# Mutating an antibody Fv against a cyclin-dependent kinase regulatory subunit

The target was the cyclin-dependent kinases regulatory subunit from Sauria, a member of a family of small proteins that partner cell-cycle kinases.

Target sequence, possibly one domain of the protein: MAHKQIYYSDKYDDEEFEYRHVMLPKDIAKLVPKTHLMSESEWRNLGVQQSQGWVHYMIHEPEPHILLFRRPLPKKPEK

Starting antibody Fv: VH: QVQLVQSGAEVKKPGASVKVSCKAFGYTSSIYFIHWVRQAPGQGLEWVGWILFLTGVKNYAQKFQGRVTMTRDTSISTAYMELSRLRSDDTAVYYCARNGETDTPLEIWGQGTMVTVSS VL: DIQMTQSPSSVSASVGDRVTIACRASESVGNFLNWYQQRPGKAPQLLIYAASTLQSGVPSRFSGSGSGTDFTLTINSLQPEDFATYYCQQDYGMKGTFGGGTKLEIK

The predicted pose of the binder on its target:
Amino acid sequence: MAHKQIYYSDKYDDEEFEYRHVMLPKDIAKLVPKTHLMSESEWRNLGVQQSQGWVHYMIHEPEPHILLFRRPLPKKPEK
Amino acid sequence: QVQLVQSGAEVKKPGASVKVSCKAFGYTSSIYFIHWVRQAPGQGLEWVGWILFLTGVKNYAQKFQGRVTMTRDTSISTAYMELSRLRSDDTAVYYCARNGETDTPLEIWGQGTMVTVSS
Amino acid sequence: DIQMTQSPSSVSASVGDRVTIACRASESVGNFLNWYQQRPGKAPQLLIYAASTLQSGVPSRFSGSGSGTDFTLTINSLQPEDFATYYCQQDYGMKGTFGGGTKLEIK
Repeated sequence: MAHKQIYYSDKYDDEEFEYRHVMLPKDIAKLVPKTHLMSESEWRNLGVQQSQGWVHYMIHEPEPHILLFRRPLPKKPEK
Repeated sequence: QVQLVQSGAEVKKPGASVKVSCKAFGYTSSIYFIHWVRQAPGQGLEWVGWILFLTGVKNYAQKFQGRVTMTRDTSISTAYMELSRLRSDDTAVYYCARNGETDTPLEIWGQGTMVTVSS
Repeated sequence: DIQMTQSPSSVSASVGDRVTIACRASESVGNFLNWYQQRPGKAPQLLIYAASTLQSGVPSRFSGSGSGTDFTLTINSLQPEDFATYYCQQDYGMKGTFGGGTKLEIK
């Protein structure tokens, strides 16, 4: 199994925000700060690769490998 | 294996509310979506909405906005769907369902809860 | 919301037949298309997800194809246990809308 791969969930939304969660390999998860929500540079330094605007908005301490992201809903694009 | 067990059948009068529970057993993580899907007698499946169990983030089908409330109690691994101002056309079996551990959609289904709305 | 149109609404067929069920989305859903089987009195069961991926334990006579707006479920060599109702579901953006169902009946 590819235990060293970062997993990116599909995006999901409510009426205000677009959300995504990212799951880190166990060894990378040990580097997640327990005391604060990460800045963009901090989570990019862990290897998370995603577009701009994502905010780390919640810590789930029992499962620190789960990173919870959100950003404001974008305008609906035309195809 | 993860299993979803729902509360028992309900009979309600028009105008009342119903709250259906969905208790999860055997889960290994709290990061999963509970979807609610209903099926009127002889009819197809109709998506009601979902709640992300870990965070409480939720999304309702437009048809149910203003009448449905989805909640969860993380201490007892239970999700709830409450539907208010019931009408006779709300008579249906209400299912809860969740994704599998490998990100498969709606892999695990509860047994269903029959809600009957009659005067 | 994305609307899902399923056809036919019912099909009569015999054991051993090949059956094809169509599903069309009102807008592109990529490969975010799932198929479910529902036997009378039972909860639905996942057959196929991501348009073409067979769920674990599903017989290989089931297959799915398509992308974007047009999708097909195919059942090769029908067995007696395959007479049930089949639903497609798009889950693009997690809004889970279902097609109207196709009832597969024994001829």

Residues were numbered sequentially along each chain shown, without an antibody numbering scheme. All structures and binding changes described here were computational predictions, and none was measured.

The site on the target combined a strand surface, carrying Tyr19, His21, Met23, Ile66 and Leu68, with neighbouring loops. Loop residues included Asp10, Tyr12 and Asp13 in one stretch, and Met58, His60 and Glu63 in another. The starting antibody met this site mostly through two heavy-chain loops, CDR-H1 and CDR-H2. Each variant was made from, and compared with, the best design up to that point, called the parent sequence.

## 1. Heavy-chain p.Thr102Phe

Heavy-chain Thr102, in CDR-H3, had no lasting contact with the target. Replacing it with phenylalanine was expected to help, and the variant became the parent sequence.

The new ring only grazed target Tyr7, while heavy-chain Ile31 gained packing against target Met23. The benefit may have come partly from a better fit of the neighbouring loop.

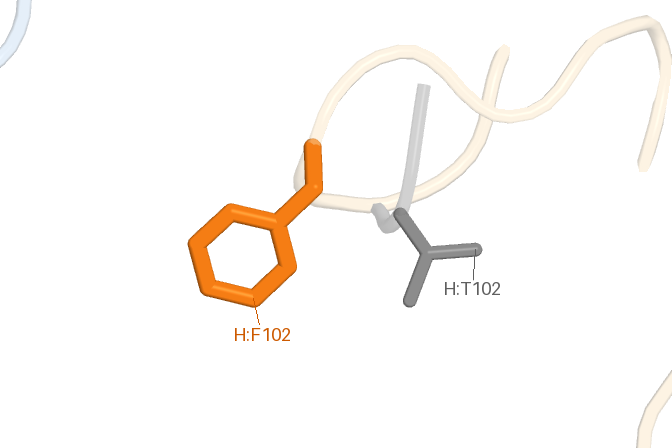
Heavy-chain p.Thr102Phe is shown with the old side chain gray and the new one orange; target residues, blue in close-ups, were too distant to draw here. These views use one predicted model apiece and draw its polar contacts as dashes; the text follows the consensus of the predictions, so the two can differ.

## 2. Heavy-chain p.Leu52Tyr

In CDR-H2, heavy-chain Leu52 rested against target Tyr12. With tyrosine in its place, the antibody was expected to be a much weaker binder, so leucine stayed.

The variant could not be placed reliably on the target, leaving its contacts unknown. Packing against Tyr12 plausibly depended on leucine's particular size and nonpolar shape.

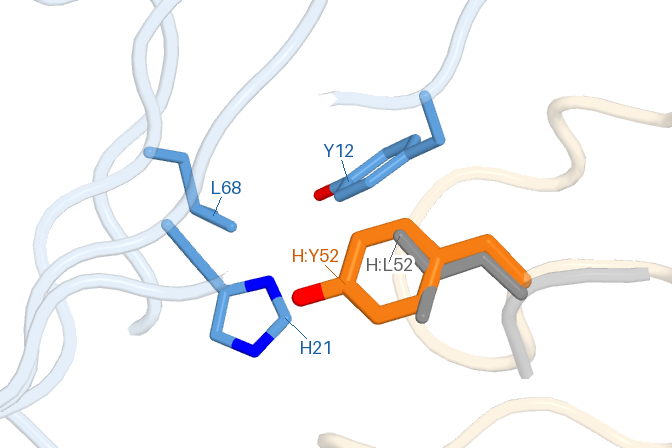
Heavy-chain p.Leu52Tyr is overlaid on the parent's pose, with target Tyr12, His21 and Leu68.

## 3. Heavy-chain p.Ser29Lys

Heavy-chain Ser29, in CDR-H1, formed a hydrogen bond to target Glu63. Mutation to the long, positively charged lysine was expected to hurt and was not kept.

Lysine formed neither a salt bridge nor any other persistent contact. In the heavy chain, Ser30 lost its backbone hydrogen bond to target Glu63, Ile31 left target Met23, and Leu54 left target Leu68. Heavy-chain Ser30 gained packing with target His60, and heavy-chain Asp103 packed against target Asp10 and bonded to its backbone, but these gains apparently did not compensate. An opposite charge nearby was no guarantee of an ion pair.

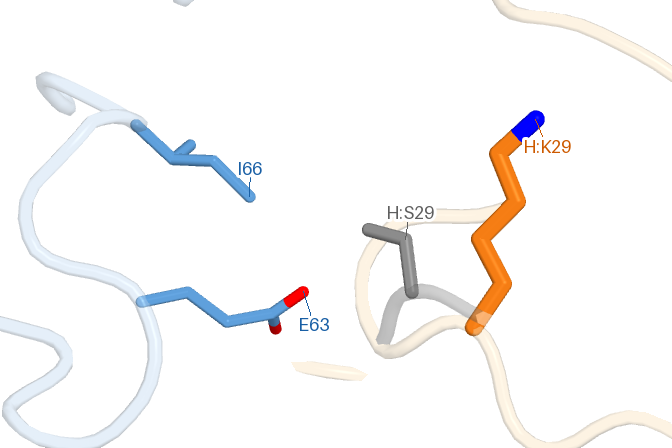
Heavy-chain p.Ser29Lys is shown with target Glu63 and Ile66.

## 4. Heavy-chain p.Ser29Asn

The same heavy-chain serine, hydrogen-bonded to target Glu63, was changed to asparagine. This was expected to make little difference, and the parent sequence stood.

Asparagine brushed target Met23 and Glu63, and heavy-chain Phe102 gained packing against that methionine. A compact, neutral polar residue seemed easier to accommodate here than lysine, even without the original hydrogen bond.

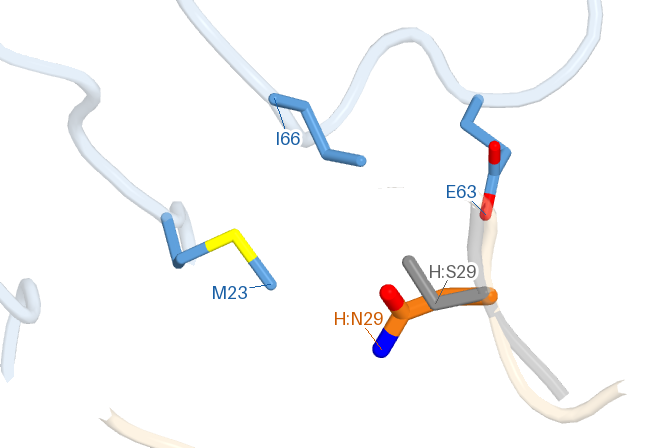
Heavy-chain p.Ser29Asn appears with target Met23, Glu63 and Ile66.

## 5. Light-chain p.Met94Trp

Light-chain Met94, in CDR-L3, lay against target Tyr12. Tryptophan at this position was expected neither to help nor to hurt, and it was not adopted.

The indole made only glancing contact with target Asp10, Lys11 and Tyr12. Its extra surface apparently did not translate into close packing.

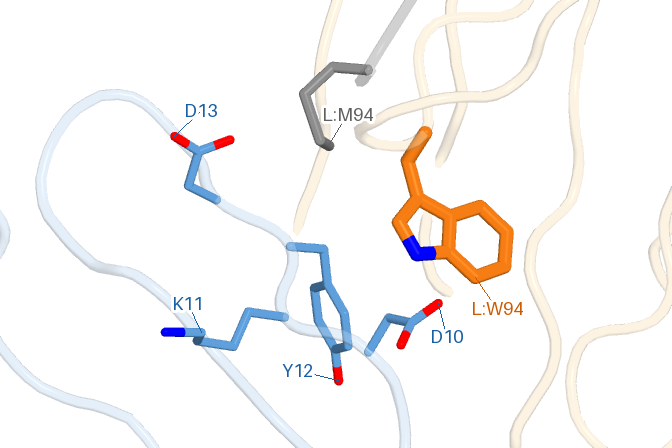
Light-chain p.Met94Trp is shown with target Asp10, Lys11, Tyr12 and Asp13.

## 6. Heavy-chain p.Val57Ser

Heavy-chain Val57, in CDR-H2, packed against target Tyr19. The serine variant was expected to be a far weaker binder, and valine was retained.

No dependable model of the complex emerged. Valine offers a branched hydrocarbon surface to an aromatic ring, and the smaller, polar serine probably could not replace it.

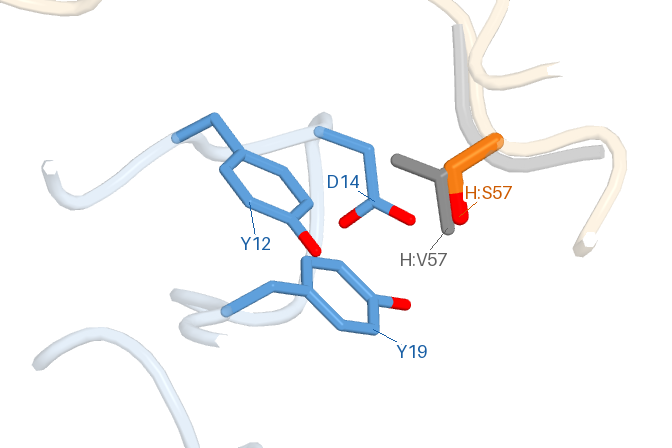
Heavy-chain p.Val57Ser appears with target Tyr12, Asp14 and Tyr19.

## 7. Heavy-chain p.Trp50Tyr

Heavy-chain Trp50 was another CDR-H2 residue leaning on target Tyr12. Exchanging it for tyrosine was expected to give a stronger binder, and the mutation joined the parent sequence.

Tyr50 formed a hydrogen bond to the backbone of target Asp13, and heavy-chain Phe102 gained a backbone hydrogen bond with target Tyr7. The smaller ring may have let the loops settle more favorably, although the effects of size and hydrogen bonding could not be separated.

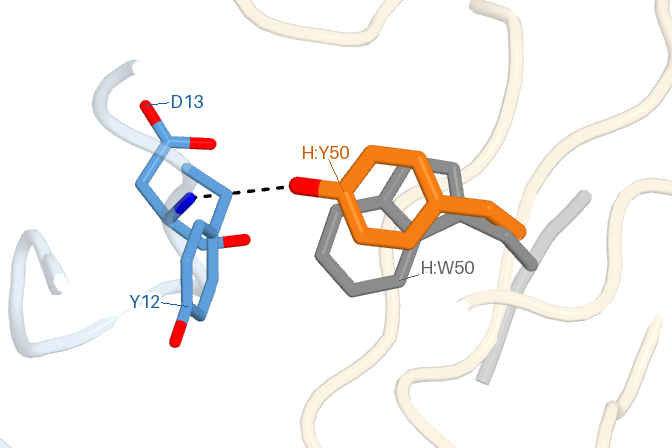
Heavy-chain p.Trp50Tyr is shown with target Tyr12 and Asp13.

## 8. Heavy-chain p.Thr55Tyr

In CDR-H2, heavy-chain Thr55 sat against target Met58. A tyrosine here was expected to hurt considerably, so the parent sequence kept threonine.

The tyrosine packed against target Met58, His60 and Leu68 and hydrogen-bonded to His60, which heavy-chain Ile31 now also touched. However, heavy-chain Leu54 lost its packing with target His60 and Leu68. The large ring probably displaced its neighbour, showing how a residue can gain contacts at the expense of the interface around it.

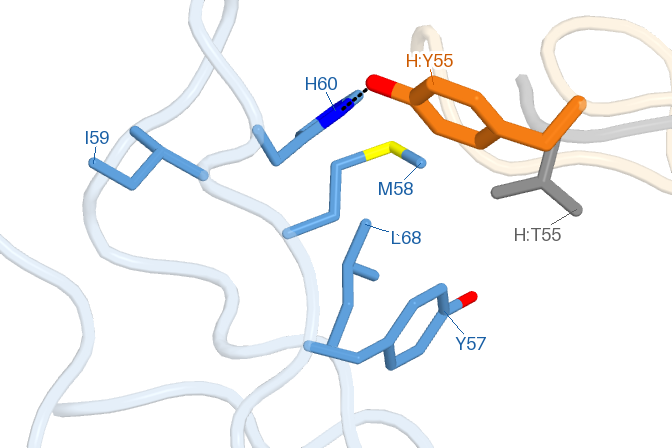
Heavy-chain p.Thr55Tyr appears with target Tyr57, Met58, Ile59, His60 and Leu68.

## 9. Light-chain p.Met94Phe

Light-chain Met94, still packed against target Tyr12, was changed to phenylalanine. The variant was expected to be a stronger binder and became the parent sequence.

Phe94 kept the contact with target Tyr12 and added packing against target Asp10. A single rigid ring seemed to fit this loop better than either flexible methionine or bulkier tryptophan.

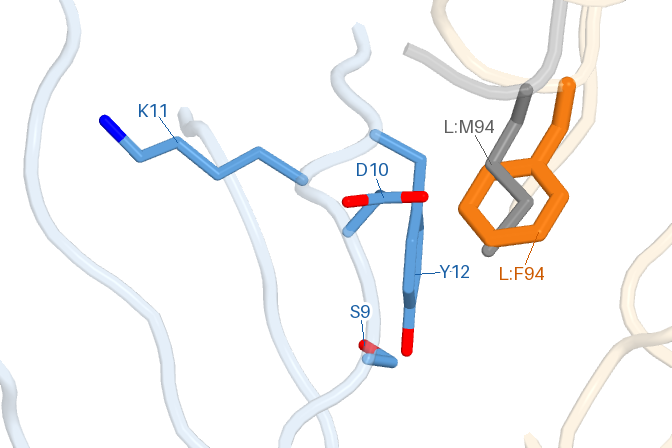
Light-chain p.Met94Phe is shown with target Ser9, Asp10, Lys11 and Tyr12.

## 10. Light-chain p.Tyr92Leu

Light-chain Tyr92, in CDR-L3, made no sustained contact with the target. Leucine was expected to leave binding about the same, and the mutation was set aside.

The leucine did not engage the target either, which probably explained why the exchange mattered so little.

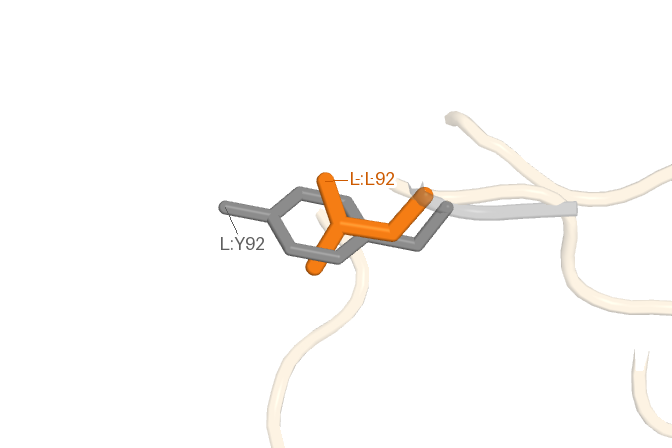
Light-chain p.Tyr92Leu is shown with no target residue near enough to draw.

## 11. Heavy-chain p.Leu52His

Histidine replaced heavy-chain Leu52, a packing partner of target Tyr12. The mutation was expected to hurt badly and was dropped.

Histidine both packed against Tyr12 and hydrogen-bonded to it. Elsewhere, heavy-chain Ser30 lost hydrogen bonds to target His60 and Glu63, and heavy-chain Phe33 came away from target His21. Fitting a flat, polar ring into a space suited to leucine may have shifted CDR-H1 off its partners.

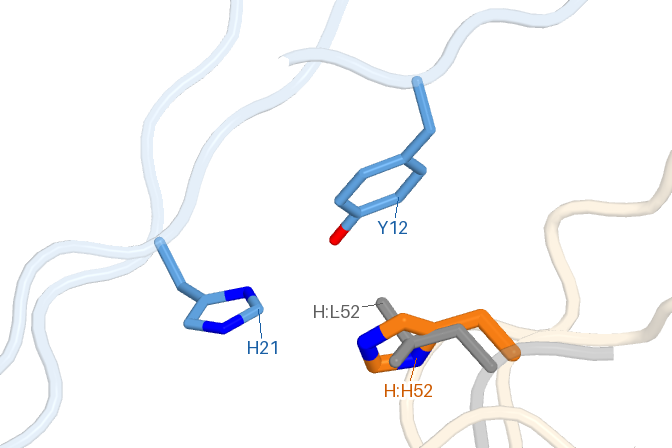
Heavy-chain p.Leu52His appears with target Tyr12 and His21.

## 12. Light-chain p.Phe32Ala

Light-chain Phe32, in CDR-L1, rested against target Asp10. Trimming it to alanine was expected to have little effect, and the parent sequence was unchanged.

Alanine no longer kept contact with the target. A nonpolar ring is an indifferent partner for a charged aspartate, so the lost contact had probably been worth little.

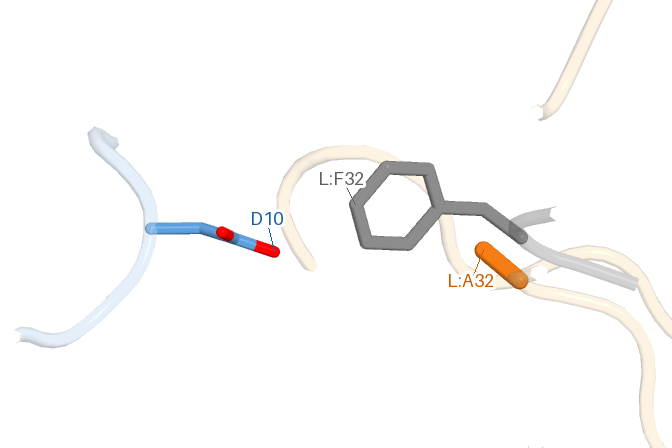
Light-chain p.Phe32Ala is shown with target Asp10.

## 13. Heavy-chain p.Leu52Ser

Heavy-chain Leu52, lying against target Tyr12, was shortened to serine. A much weaker binder was expected, and leucine again remained.

The predicted placement was too uncertain to reveal contacts. Since tyrosine, histidine and serine all fared poorly, excess bulk could not be the whole explanation. The position appeared to need a medium-sized aliphatic side chain.

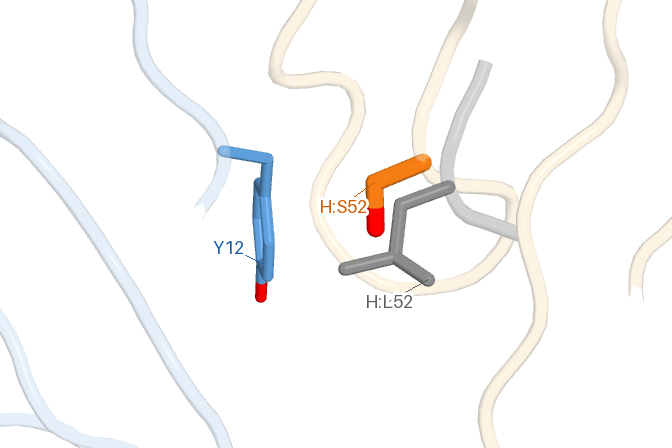
Heavy-chain p.Leu52Ser appears with target Tyr12.

## 14. Heavy-chain p.Ile31Leu, p.Tyr50Phe and p.Leu54Ile

Heavy-chain Ile31, in CDR-H1, packed against target His21, Met23 and Ile66. In CDR-H2, Tyr50 by now only skimmed target Tyr12 and Asp13, while Leu54 lay against target His60 and Leu68. Changing them to leucine, phenylalanine and isoleucine, respectively, was expected to be roughly neutral, and none was carried forward.

Each new residue kept its predecessor's contacts, and heavy-chain Asn59 gained a hydrogen bond to target Asp13. Similar side chains seemed tolerated, and the Tyr50 hydroxyl may have been dispensable, although opposing effects could have cancelled.

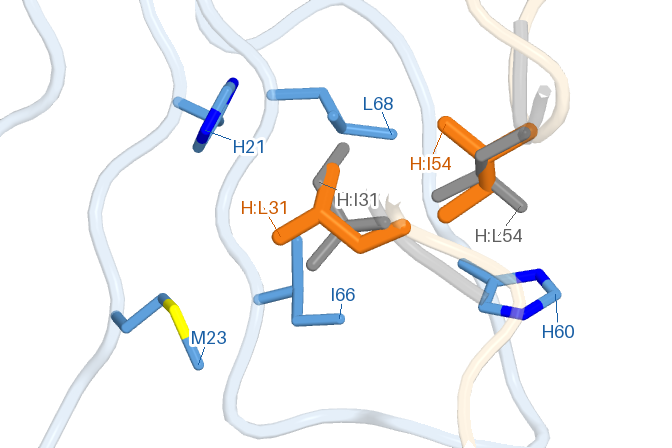
Heavy-chain p.Ile31Leu and p.Leu54Ile are shown with target His21, Met23, His60, Ile66 and Leu68.

## 15. Heavy-chain p.Ile31Phe with light-chain p.Phe32Lys and p.Tyr92Leu

Heavy-chain Ile31 touched target His21, Met23 and Ile66, light-chain Phe32 touched target Asp10, and light-chain Tyr92 had no regular partner on the target. Together, their respective replacements by phenylalanine, lysine and leucine were expected to help, and all three entered the parent sequence.

Heavy-chain Phe31 kept the old contacts and also reached target Leu68. On the light chain, Lys32 formed a salt bridge with target Asp10, Leu92 lightly touched that aspartate, Gly93 gained a backbone hydrogen bond to it, and Phe94 added packing against target Ser9. On the heavy chain, Leu54 and Thr55 gave up target Leu68, Leu54 picked up target Met58, and Ser30 lost a hydrogen bond to target Glu63 while keeping its backbone one.

Broader coverage of the strands and a complementary charge at Asp10 were both plausible causes, but neither was tested alone. Light-chain p.Tyr92Leu by itself had made little difference.

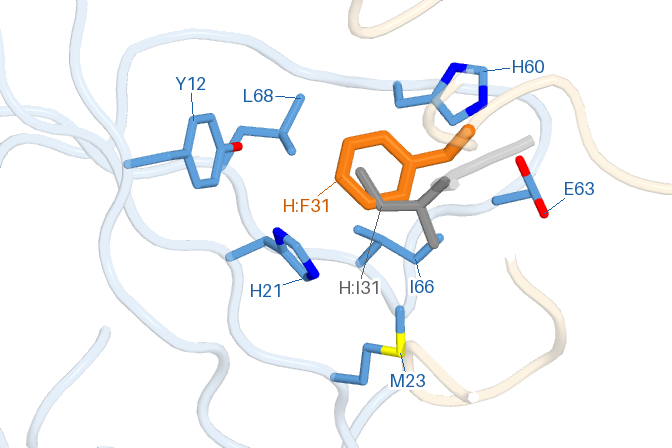
Heavy-chain p.Ile31Phe appears with target Tyr12, His21, Met23, His60, Glu63, Ile66 and Leu68.

## 16. Heavy-chain p.Phe31His, p.Tyr50Lys and p.Phe102Asn

In the heavy chain, Phe31 covered target His21, Met23, Ile66 and Leu68, Tyr50 grazed target Tyr12 and Asp13, and Phe102 now packed against target His3, Tyr7 and Met23. With histidine, lysine and asparagine in their respective places, the variant was expected to be a far weaker binder and was not kept.

His31 held only target His21 and Ile66, Lys50 scarcely reached target Tyr12, and Asn102 just brushed target Met23. Heavy-chain Ser30 lost its backbone hydrogen bond to target Glu63 and heavy-chain Phe33 left target His21, though heavy-chain Asn59 gained a hydrogen bond to target Asp13. Reduced nonpolar packing was the likely cause, but no single mutation could be blamed.

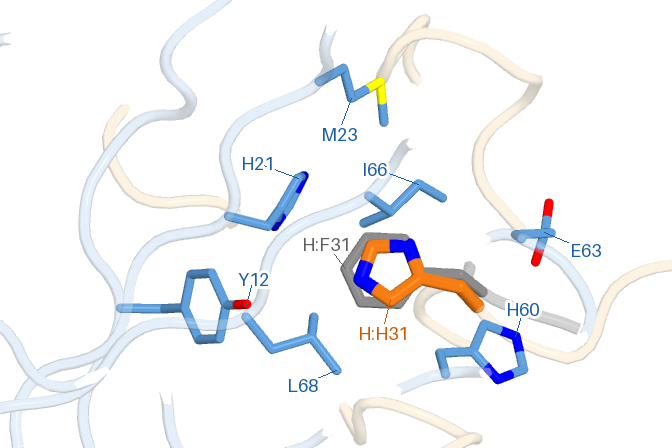
Heavy-chain p.Phe31His is shown with target Tyr12, His21, Met23, His60, Glu63, Ile66 and Leu68.

## The best design

Variant 15 was the best overall. It carried heavy-chain p.Ile31Phe, p.Trp50Tyr and p.Thr102Phe with light-chain p.Phe32Lys, p.Tyr92Leu and p.Met94Phe. It was expected to be a far stronger binder than the starting antibody, and its interface was predicted with confidence.

Its sequence: VH: QVQLVQSGAEVKKPGASVKVSCKAFGYTSSFYFIHWVRQAPGQGLEWVGYILFLTGVKNYAQKFQGRVTMTRDTSISTAYMELSRLRSDDTAVYYCARNGEFDTPLEIWGQGTMVTVSS VL: DIQMTQSPSSVSASVGDRVTIACRASESVGNKLNWYQQRPGKAPQLLIYAASTLQSGVPSRFSGSGSGTDFTLTINSLQPEDFATYYCQQDLGFKGTFGGGTKLEIK

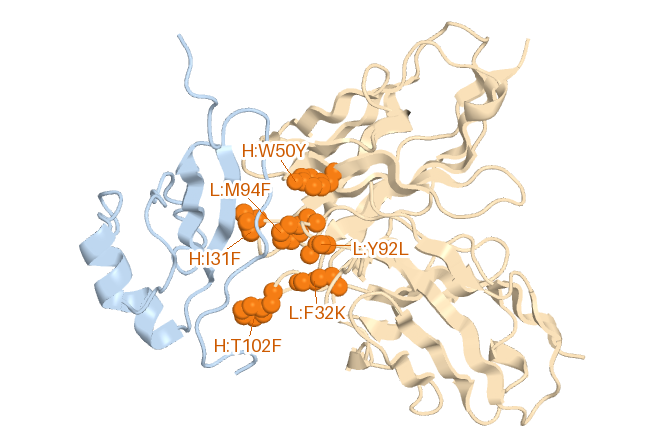
The whole final complex is shown with the target pale blue, the antibody pale orange and the side chains that differ from the start as orange spheres.

## What this target wants from a binder

The predictions favored close nonpolar packing around target Tyr12 and across the strands. Heavy-chain Phe33, Leu52 and Val57 and light-chain Phe94 surrounded that tyrosine, with Val57 also meeting target Tyr19. Aliphatic side chains were preferred at heavy-chain 52 and 57, and a single aromatic ring did better than tryptophan at heavy-chain 50 and light-chain 94. Large hydrophobic residues suited heavy-chain 31, over target His21, Met23, Ile66 and Leu68, and heavy-chain 102, beside target His3, Tyr7 and Met23.

Around this packing, the favored design supplied polar partners. Heavy-chain Ser29 and Ser30 bonded to the target loop bearing His60 and Glu63, heavy-chain Asn59 to the backbone of target Asp13, and heavy-chain Asp103 to target Tyr7 and His21. Light-chain Lys32 and the Gly93 backbone engaged target Asp10, although the lysine, like heavy-chain Phe31, was favored only as part of a combination.

In the heavy chain, the predictions argued against lysine at 29, polar or aromatic replacements for Leu52, a bulky ring at 55, serine at 57, and making 31, 50 and 102 more polar together. They favored side chains that added contacts while leaving the surrounding target surface well covered.